A binder for this site on a WapI family immunity protein from Actinomycetes faces a mixed chemical problem. Aromatic and aliphatic side chains lie among acidic, basic and polar groups, many of them on loops. Covering the nonpolar surface releases water, but any charge buried along the way needs a partner.

Target sequence: MELSVAGYQFPDHIDPRIRYSWLVIAGAANCPEGNWSFRWQALTLDDAVELADWLRRIAAEAEPSGEPVGGPARLDFTEPNLSFTASRAAGAVEVEIGLDLEFSPPWNRRATAGSPFVVTARLSPADLATAAKDLGAEVDGYLPPGGPLLSRVR

Starting design, a 75-residue minibinder: MKRNIAKYLRVLAFAREFADDFPPELRELLDEVEDRVLAEYLDDDEEVDTVSAETKALYREFKAQYDEFLENNNQ

Structure prediction before any mutation:
Amino acid sequence: MELSVAGYQFPDHIDPRIRYSWLVIAGAANCPEGNWSFRWQALTLDDAVELADWLRRIAAEAEPSGEPVGGPARLDFTEPNLSFTASRAAGAVEVEIGLDLEFSPPWNRRATAGSPFVVTARLSPADLATAAKDLGAEVDGYLPPGGPLLSRVR
Amino acid sequence: MKRNIAKYLRVLAFAREFADDFPPELRELLDEVEDRVLAEYLDDDEEVDTVSAETKALYREFKAQYDEFLENNNQ
Repeated sequence: MELSVAGYQFPDHIDPRIRYSWLVIAGAANCPEGNWSFRWQALTLDDAVELADWLRRIAAEAEPSGEPVGGPARLDFTEPNLSFTASRAAGAVEVEIGLDLEFSPPWNRRATAGSPFVVTARLSPADLATAAKDLGAEVDGYLPPGGPLLSRVR
Repeated sequence: MKRNIAKYLRVLAFAREFADDFPPELRELLDEVEDRVLAEYLDDDEEVDTVSAETKALYREFKAQYDEFLENNNQ
């Protein structure tokens, strides 16, 4: 299971507020039935920052000396393509990744959200921390001056 | 504490900043989806942290037209 940021949805838009709003997320997944790749404007820039922070928190809480910080074990977004649920299992972190609509397997794709295909990743806390750091660094390369713009709207 | 529903409100508030330029159909969609999301956000059932399936469908319709508007108004 791989996820990356493939750029902005509207990278050349004249209005910078729109240019820096939504990200194209690309990835690839595997299951016993097959392999597939996907690409969609599934996360805002704010969402991507939140995802990296969420992964970092989950990894930190799962360290042997880690203390519970408190926060959601599930992360959803306004676009149904991508969702996450974390739990501990036998000294590792189990991350269930929901893949819906444009992210779902092409042989099982549905027109209506609500039945995501779930891929489960089991990671050590250290591997999860590395994944969080790598995503965070990737997202940081997209930040405009002053940070994400949607978080500034009241 | 309806974190996920609040994300919808944030996206809709952001879209509202461009609403003066929206065609009437898109503005009406924004108004309707905002009203539905706000009602579900303020509902007393604190265990519900997602919008209803009907509201999700309306949001997707809005988002599709909103994206098309943005693409066509890149000037």

All structures and changes in binding described here come from computational prediction, not from experiment.

In the starting model, the binder's first helix runs past target Asp76, Thr78, Trp22 and Arg17, while its third helix reaches from target Glu102 to Phe10. This sequence is the current lead at the outset, and each design is made from, and compared with, the lead of the moment.

## Design 1

Arg3Lys + Glu17Gln + Lys63Asn ranks far lower than the current lead. The model cannot place this binder reliably, so its contacts are unknown. In the lead, binder Arg3 rests against target Pro72, Glu17 forms a salt bridge with target Arg17, and Lys63 lies along target Trp22. Neutral glutamine cannot supply that ion pair and asparagine has less reach than lysine, but neither can be singled out.

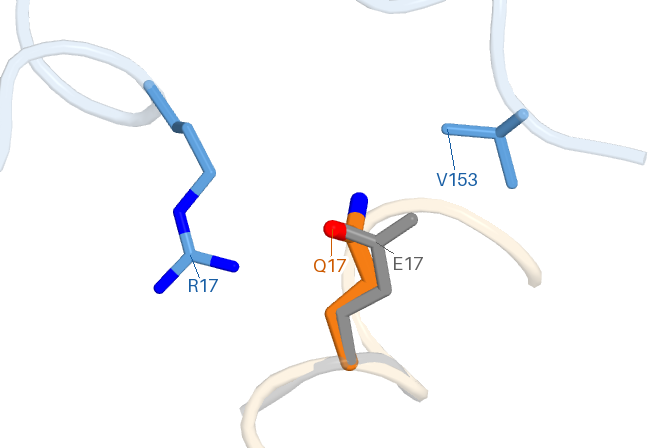
Glu17Gln near target Arg17 and Val153, with the variant laid onto the earlier pose; the old side chain is gray, the new one orange and the target's residues blue. Only one of the repeated predictions is pictured each time, with dashes for its possible hydrogen bonds; only those that persist from model to model count as bonds in the text.

## Design 2

Leu70Glu is predicted to be neutral and is not kept. Like the leucine, the glutamate in the binder's third helix touches target Phe10 and Ile18, and it adds a hydrogen bond to target His13. Binder Asn74 meanwhile loses its bond to the target backbone. These changes may cancel, and the position apparently does not require a fully hydrophobic side chain.

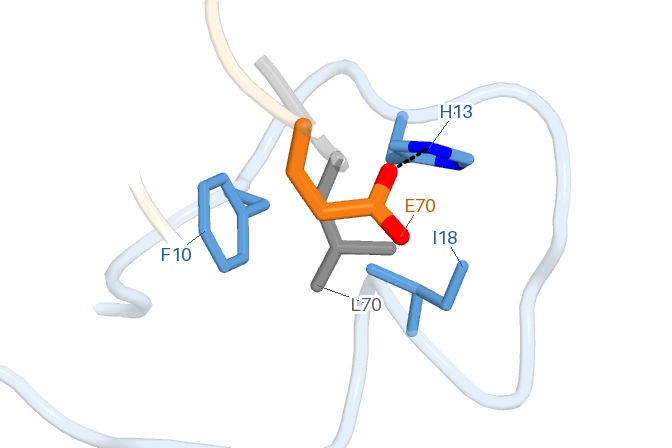
Leu70Glu beside target Phe10, His13 and Ile18.

## Design 3

Asn74Phe is predicted to bind more weakly. In the binder's terminal loop, asparagine touches target His13 and hydrogen bonds to the backbone of target Ile14. Phenylalanine keeps the histidine contact but has no polar group for the backbone, which plausibly costs more than its ring gains.

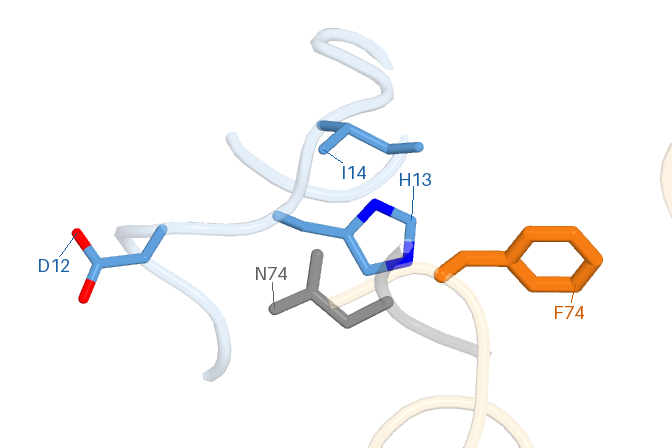
Asn74Phe with target Asp12, His13 and Ile14.

## Design 4

Phe18Met + Glu71Pro + Asn73Asp ranks lower. Binder Phe18 covers target Arg17 and Ile18, whereas methionine reaches only the isoleucine. Pro71 gains contact with target His13, but proline may disturb the end of the third helix, and neighboring Asn74 lets go of the target. Binder Asp73 also brings a negative charge close to target Asp12. Any of these could contribute.

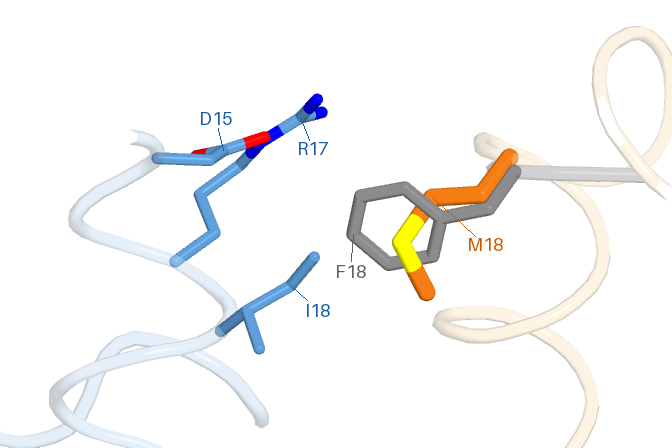
Phe18Met with target Asp15, Arg17 and Ile18.

## Design 5

Ala13Met + Arg60His + Glu71His is predicted to be strongly deleterious. Binder Met13 makes fuller contact with target Val153, and His71 only grazes target Phe10, as the glutamate does. The clearest loss is at binder position 60, where arginine lies against target Leu101 and pairs with Glu102. The shorter, mostly uncharged histidine instead meets target Glu79 and Pro80. The missing salt bridge is a likely cause, though it is not tested alone.

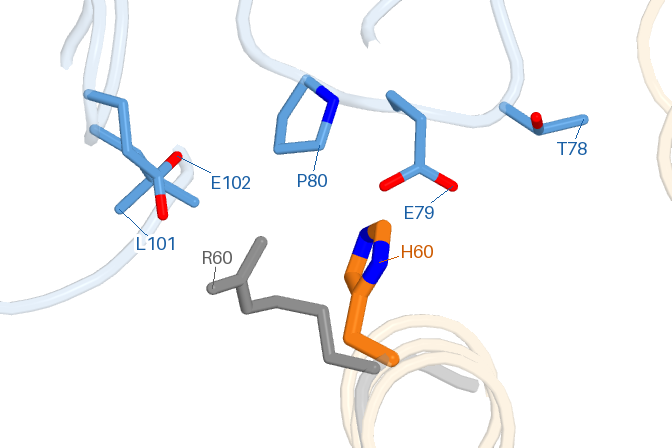
Arg60His among target Thr78, Glu79, Pro80, Leu101 and Glu102.

## Design 6

Phe14Trp + Asp67Val + Asn74Leu is predicted to be harmful. At binder position 14, tryptophan keeps the phenylalanine's contacts with target Arg17, Ser21, Leu150 and Val153, extends to Ile18 and Trp22, and bonds to the Arg17 backbone. However, binder Val67 gives up the hydrogen bond to target Gln9, and Leu74 the one to the target Ile14 backbone. The polar losses may outweigh the larger ring, whose own effect is unresolved.

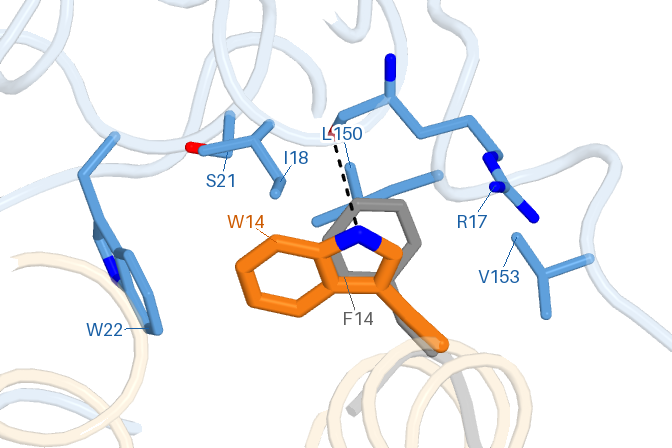
Phe14Trp surrounded by target Arg17, Ile18, Ser21, Trp22, Leu150 and Val153.

## Design 7

With Phe18Tyr + Asp67Gly + Asn73Arg, predicted binding is far weaker. The binder shifts, and none of the new residues holds a lasting contact. Position 18 leaves target Arg17 and Ile18, and position 67 loses its bond to target Gln9. Tyrosine's hydroxyl may fit poorly and glycine may loosen the third helix, but the changed pose obscures individual effects.

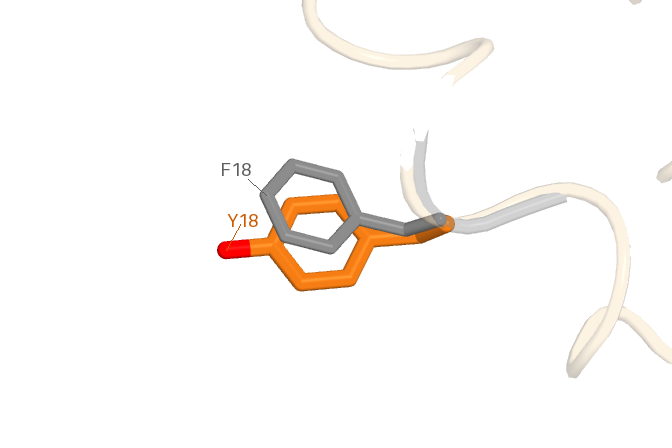
Phe18Tyr, with the old binder laid onto the new pose and no target residue close enough to draw.

## Design 8

Asp67Glu ranks below the current lead. The longer acid in the binder's third helix still hydrogen bonds to target Gln9 and now touches Phe10. Elsewhere, binder Lys63 gains a salt bridge with target Glu79, while binder Arg10 leaves target Leu150. These contacts do not readily explain the decline, although holding a more flexible side chain in place may carry a cost.

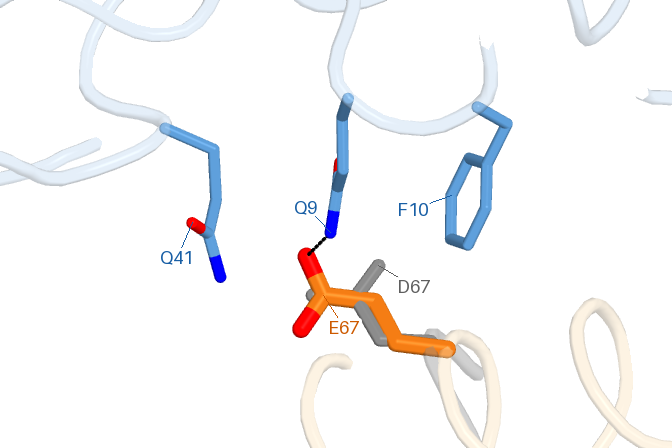
Asp67Glu near target Gln9, Phe10 and Gln41.

## Design 9

Val11Ala is predicted to weaken binding. Valine in the binder's first helix sits against the indole of target Trp22, which alanine's lone methyl no longer reliably reaches. Binder Tyr59 also loses its hydrogen bonds to target Thr78 and Glu79. The valine therefore seems to fill a hydrophobic space and may steady the polar contacts nearby.

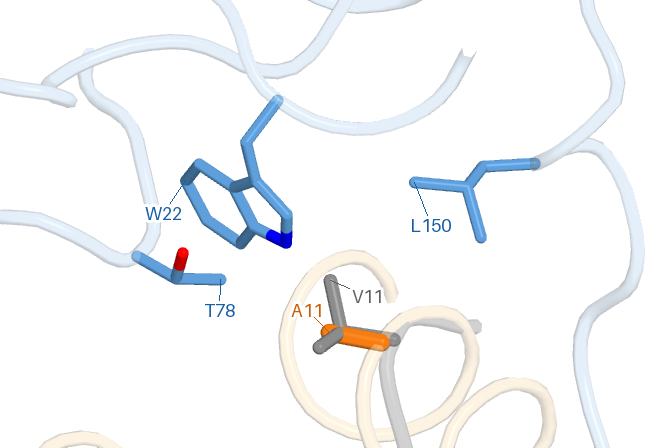
Val11Ala with target Trp22, Thr78 and Leu150.

## Design 10

Gln75Ala is predicted to be harmless, with no gain to carry forward. Either side chain at the binder's last position only brushes target Ile14, so there is little to lose. Binder Arg10 slips off target Leu150 here too, suggesting that this contact matters little.

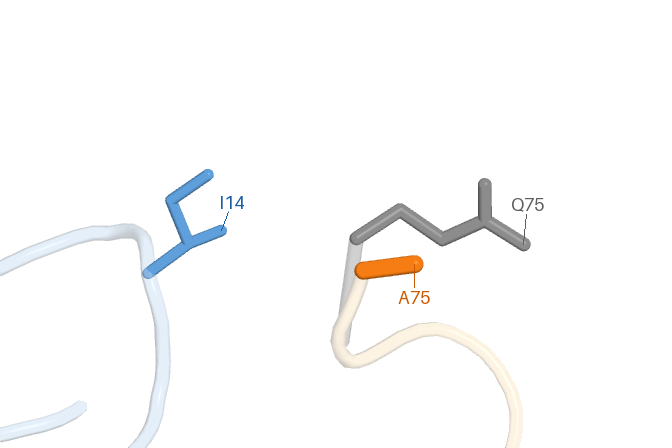
Gln75Ala next to target Ile14.

## Design 11

Glu17Asp + Phe18Met + Asp67Val ranks lower. Binder Asp17 preserves the salt bridge with target Arg17, but Met18 again touches only target Ile18. Binder Val67 trades the hydrogen bond to target Gln9 for nonpolar contact with Phe10. Both Phe18Met and Asp67Val have appeared in other lower-ranking combinations, which casts suspicion on them without isolating either.

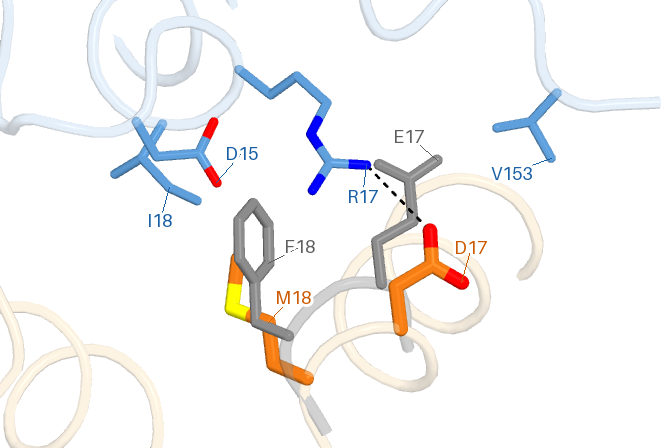
Phe18Met and Glu17Asp facing target Asp15, Arg17, Ile18 and Val153.

## Design 12

Asn4Leu + Ala15Phe + Tyr66Phe is predicted to bind more tightly and becomes the current lead. Where binder Asn4 only skims target Asp76, leucine settles against both Asp76 and Phe77. Binder positions 15 and 66 previously had no stable partner; now Phe15 meets target Trp22 and Phe66 meets target Phe10.

Each mutation thus brings nonpolar surface to a target aromatic residue. That added burial probably outweighs the hydrogen bonds lost from binder Tyr59 to target Thr78 and from binder Asn74 to the target backbone. The credit belongs to the set as a whole.

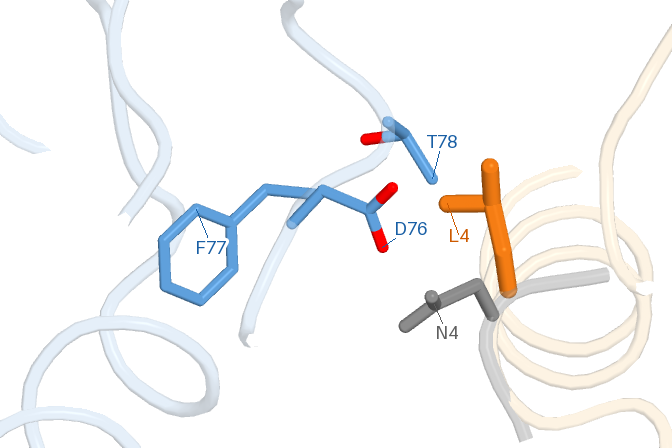
Asn4Leu against target Asp76, Phe77 and Thr78.

## Design 13

Leu4Ser + Phe14Glu + Asp21Glu ranks far below the new lead. Binder Ser4 hydrogen bonds to target Asp76 but abandons Phe77, and position 21 stays out of contact. In the lead, binder Phe14 spans target Arg17, Ile18, Ser21, Trp22, Leu150 and Val153; glutamate retains only a faint touch of Leu150. Replacing this ring with a charge that favors water is probably the main cost.

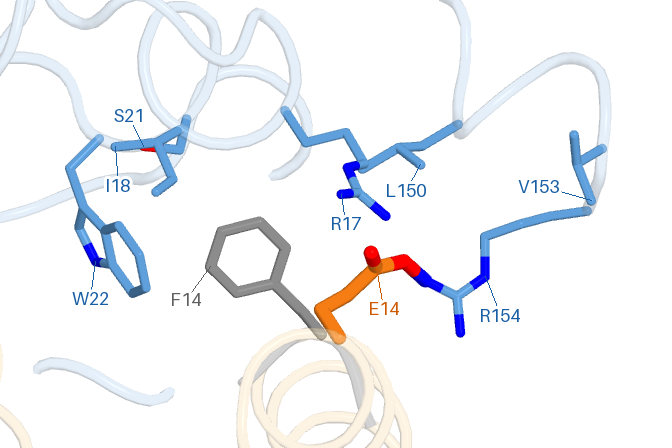
Phe14Glu amid target Arg17, Ile18, Ser21, Trp22, Leu150, Val153 and Arg154.

## Design 14

Lys7Asn + Tyr8Thr + Arg60Tyr is predicted to be very harmful. Binder Lys7 pairs with target Glu50 and bonds to the Asp76 backbone, whereas asparagine bonds to target Asp47 instead. Binder Thr8 still hydrogen bonds to target Thr78 but lacks the tyrosine's ring contact. Tyr60 stays against target Pro80 and Leu101, with a hydrogen bond replacing the salt bridge to Glu102. Neutral donors may be poor substitutes for positive charges at these acids.

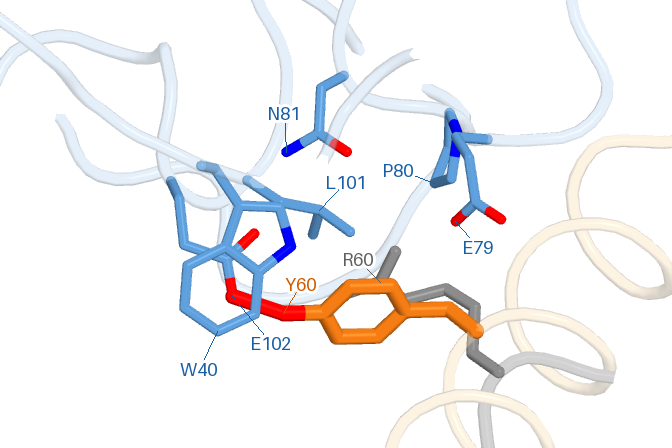
Arg60Tyr with target Trp40, Glu79, Pro80, Asn81, Leu101 and Glu102.

## Design 15

Glu17Ile + Arg60Ile + Lys63Leu ranks far lower, and no dependable binding geometry emerges. In the lead, binder Glu17 and Arg60 pair with target Arg17 and Glu102, while Lys63 bonds to target Gln9 and lies along Trp22. Aliphatic replacements can form none of these polar links, suggesting that hydrophobic surface helps little where it displaces complementary polar groups.

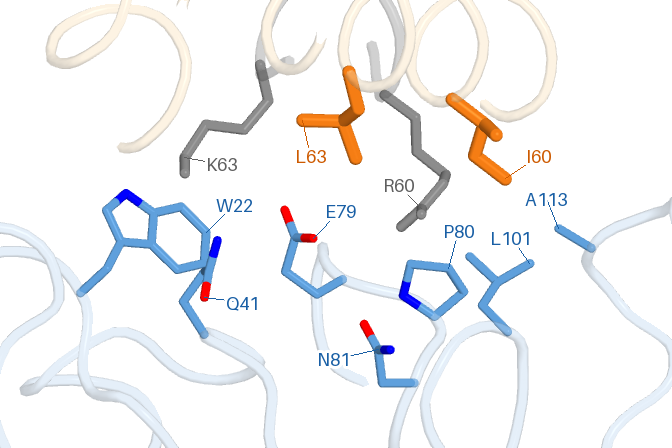
Arg60Ile and Lys63Leu near target Trp22, Gln41, Glu79, Pro80, Asn81, Leu101 and Ala113.

## Design 16

Arg3Lys + Phe15Trp + Phe18Val ranks level with the current lead and is set aside. Binder Lys3 leaves target Pro72, Trp15 maintains contact with target Trp22, and Val18 still touches target Arg17 and Ile18, though not Asp15. The salt bridge from binder Glu17 disappears, while binder Tyr59 regains its bond to target Thr78. Gains could mask losses, but neither that bridge nor the Pro72 contact looks indispensable here.

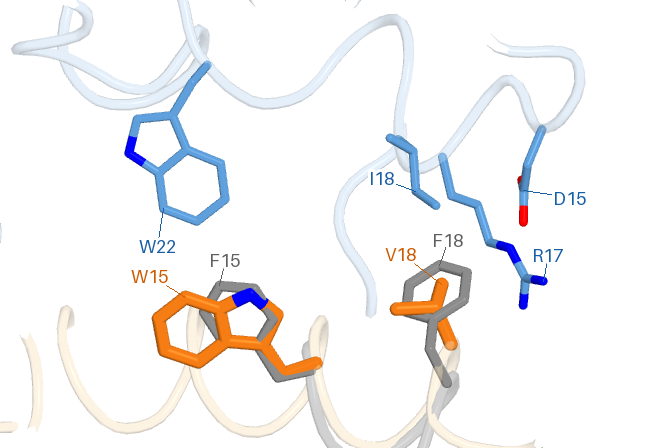
Phe18Val and Phe15Trp with target Asp15, Arg17, Ile18 and Trp22.

## Design 17

Leu70Ala is predicted to be beneficial and takes over as the current lead. Binder Leu70 touches target Phe10, His13 and Ile18. Alanine keeps Phe10 and Ile18, and its backbone now hydrogen bonds to His13. Nearby, binder Phe66 moves from target Phe10 to Ile18, and binder Asp67 picks up Phe10. A small, helix-favoring residue may let the third helix sit closer. As with the neutral Leu70Glu, leucine's hydrophobic bulk appears unnecessary.

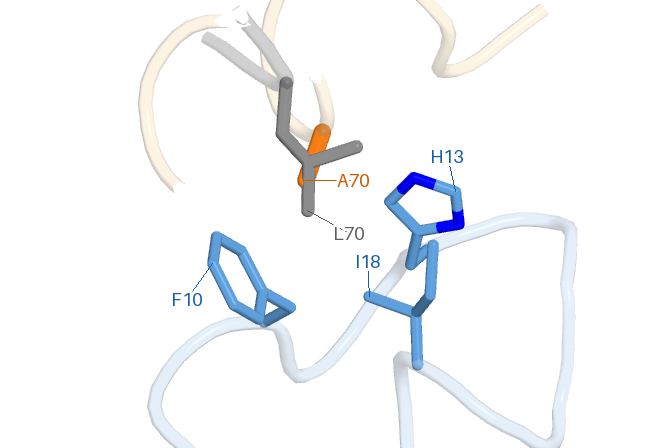
Leu70Ala beside target Phe10, His13 and Ile18.

## Design 18

Val51Pro + Ala53Glu + Phe69Trp is predicted to be neutral, so the lead stands. None of the original binder residues engages the target. Pro51, in a loop, remains clear of it, while Glu53 only nears target Ala113 and Gly114, and Trp69 just reaches target Ile18. Such peripheral changes seem to add little.

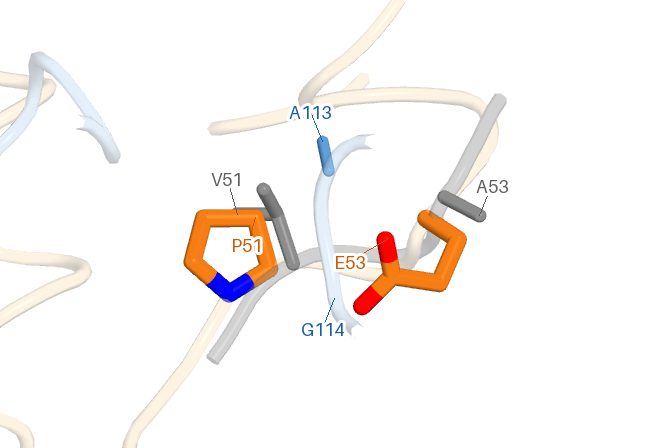
Ala53Glu and Val51Pro with target Ala113 and Gly114.

## What the predictions favor

The best design overall is design 17, carrying Asn4Leu + Ala15Phe + Tyr66Phe + Leu70Ala. It ranks far higher than the start, and its interface is predicted with confidence.

Final sequence: MKRLIAKYLRVLAFFREFADDFPPELRELLDEVEDRVLAEYLDDDEEVDTVSAETKALYREFKAQFDEFAENNNQ

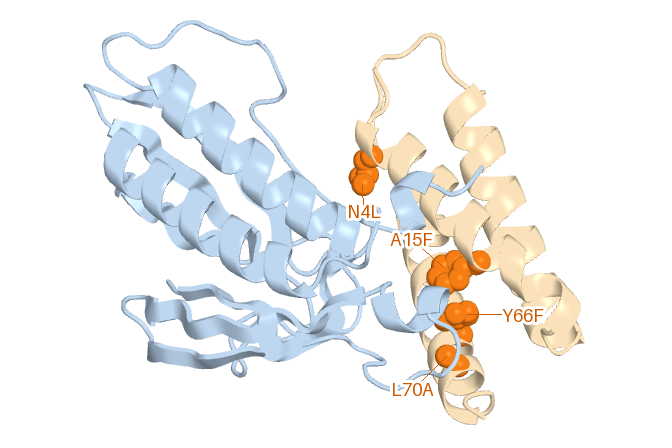
The final complex, with the target pale blue, the binder pale orange and the side chains that differ from the start as orange spheres.

The predictions favor a hydrophobic center around target Trp22, built from binder Val11 and aromatic rings at positions 14 and 15, with a nonpolar residue at 18 over target Arg17 and Ile18. Binder Leu4 against target Phe77 and Phe66 against target Ile18 extend this surface, although they are only tested together with Phe15. Position 70 does best with alanine.

Around that center, the favored designs keep matched polar groups. Binder Lys7 and Arg60 offer positive charge to target Glu50 and Glu102, Tyr8 and Tyr59 meet the target's Thr78 and Glu79 loop, and Lys63 and Asp67 bond to target Gln9. Binder Asn74 reaches the target backbone, and Glu17 pairs with target Arg17, though both links can lapse without a lower rank.

Single mutations argue against shrinking Val11, lengthening Asp67 or putting phenylalanine at 74. Combined mutations warn, less specifically, against a charge at 14 and against removing the positive charges at 7, 60 and 63. In these models, the target rewards nonpolar coverage of its aromatic residues as long as its acids keep their partners.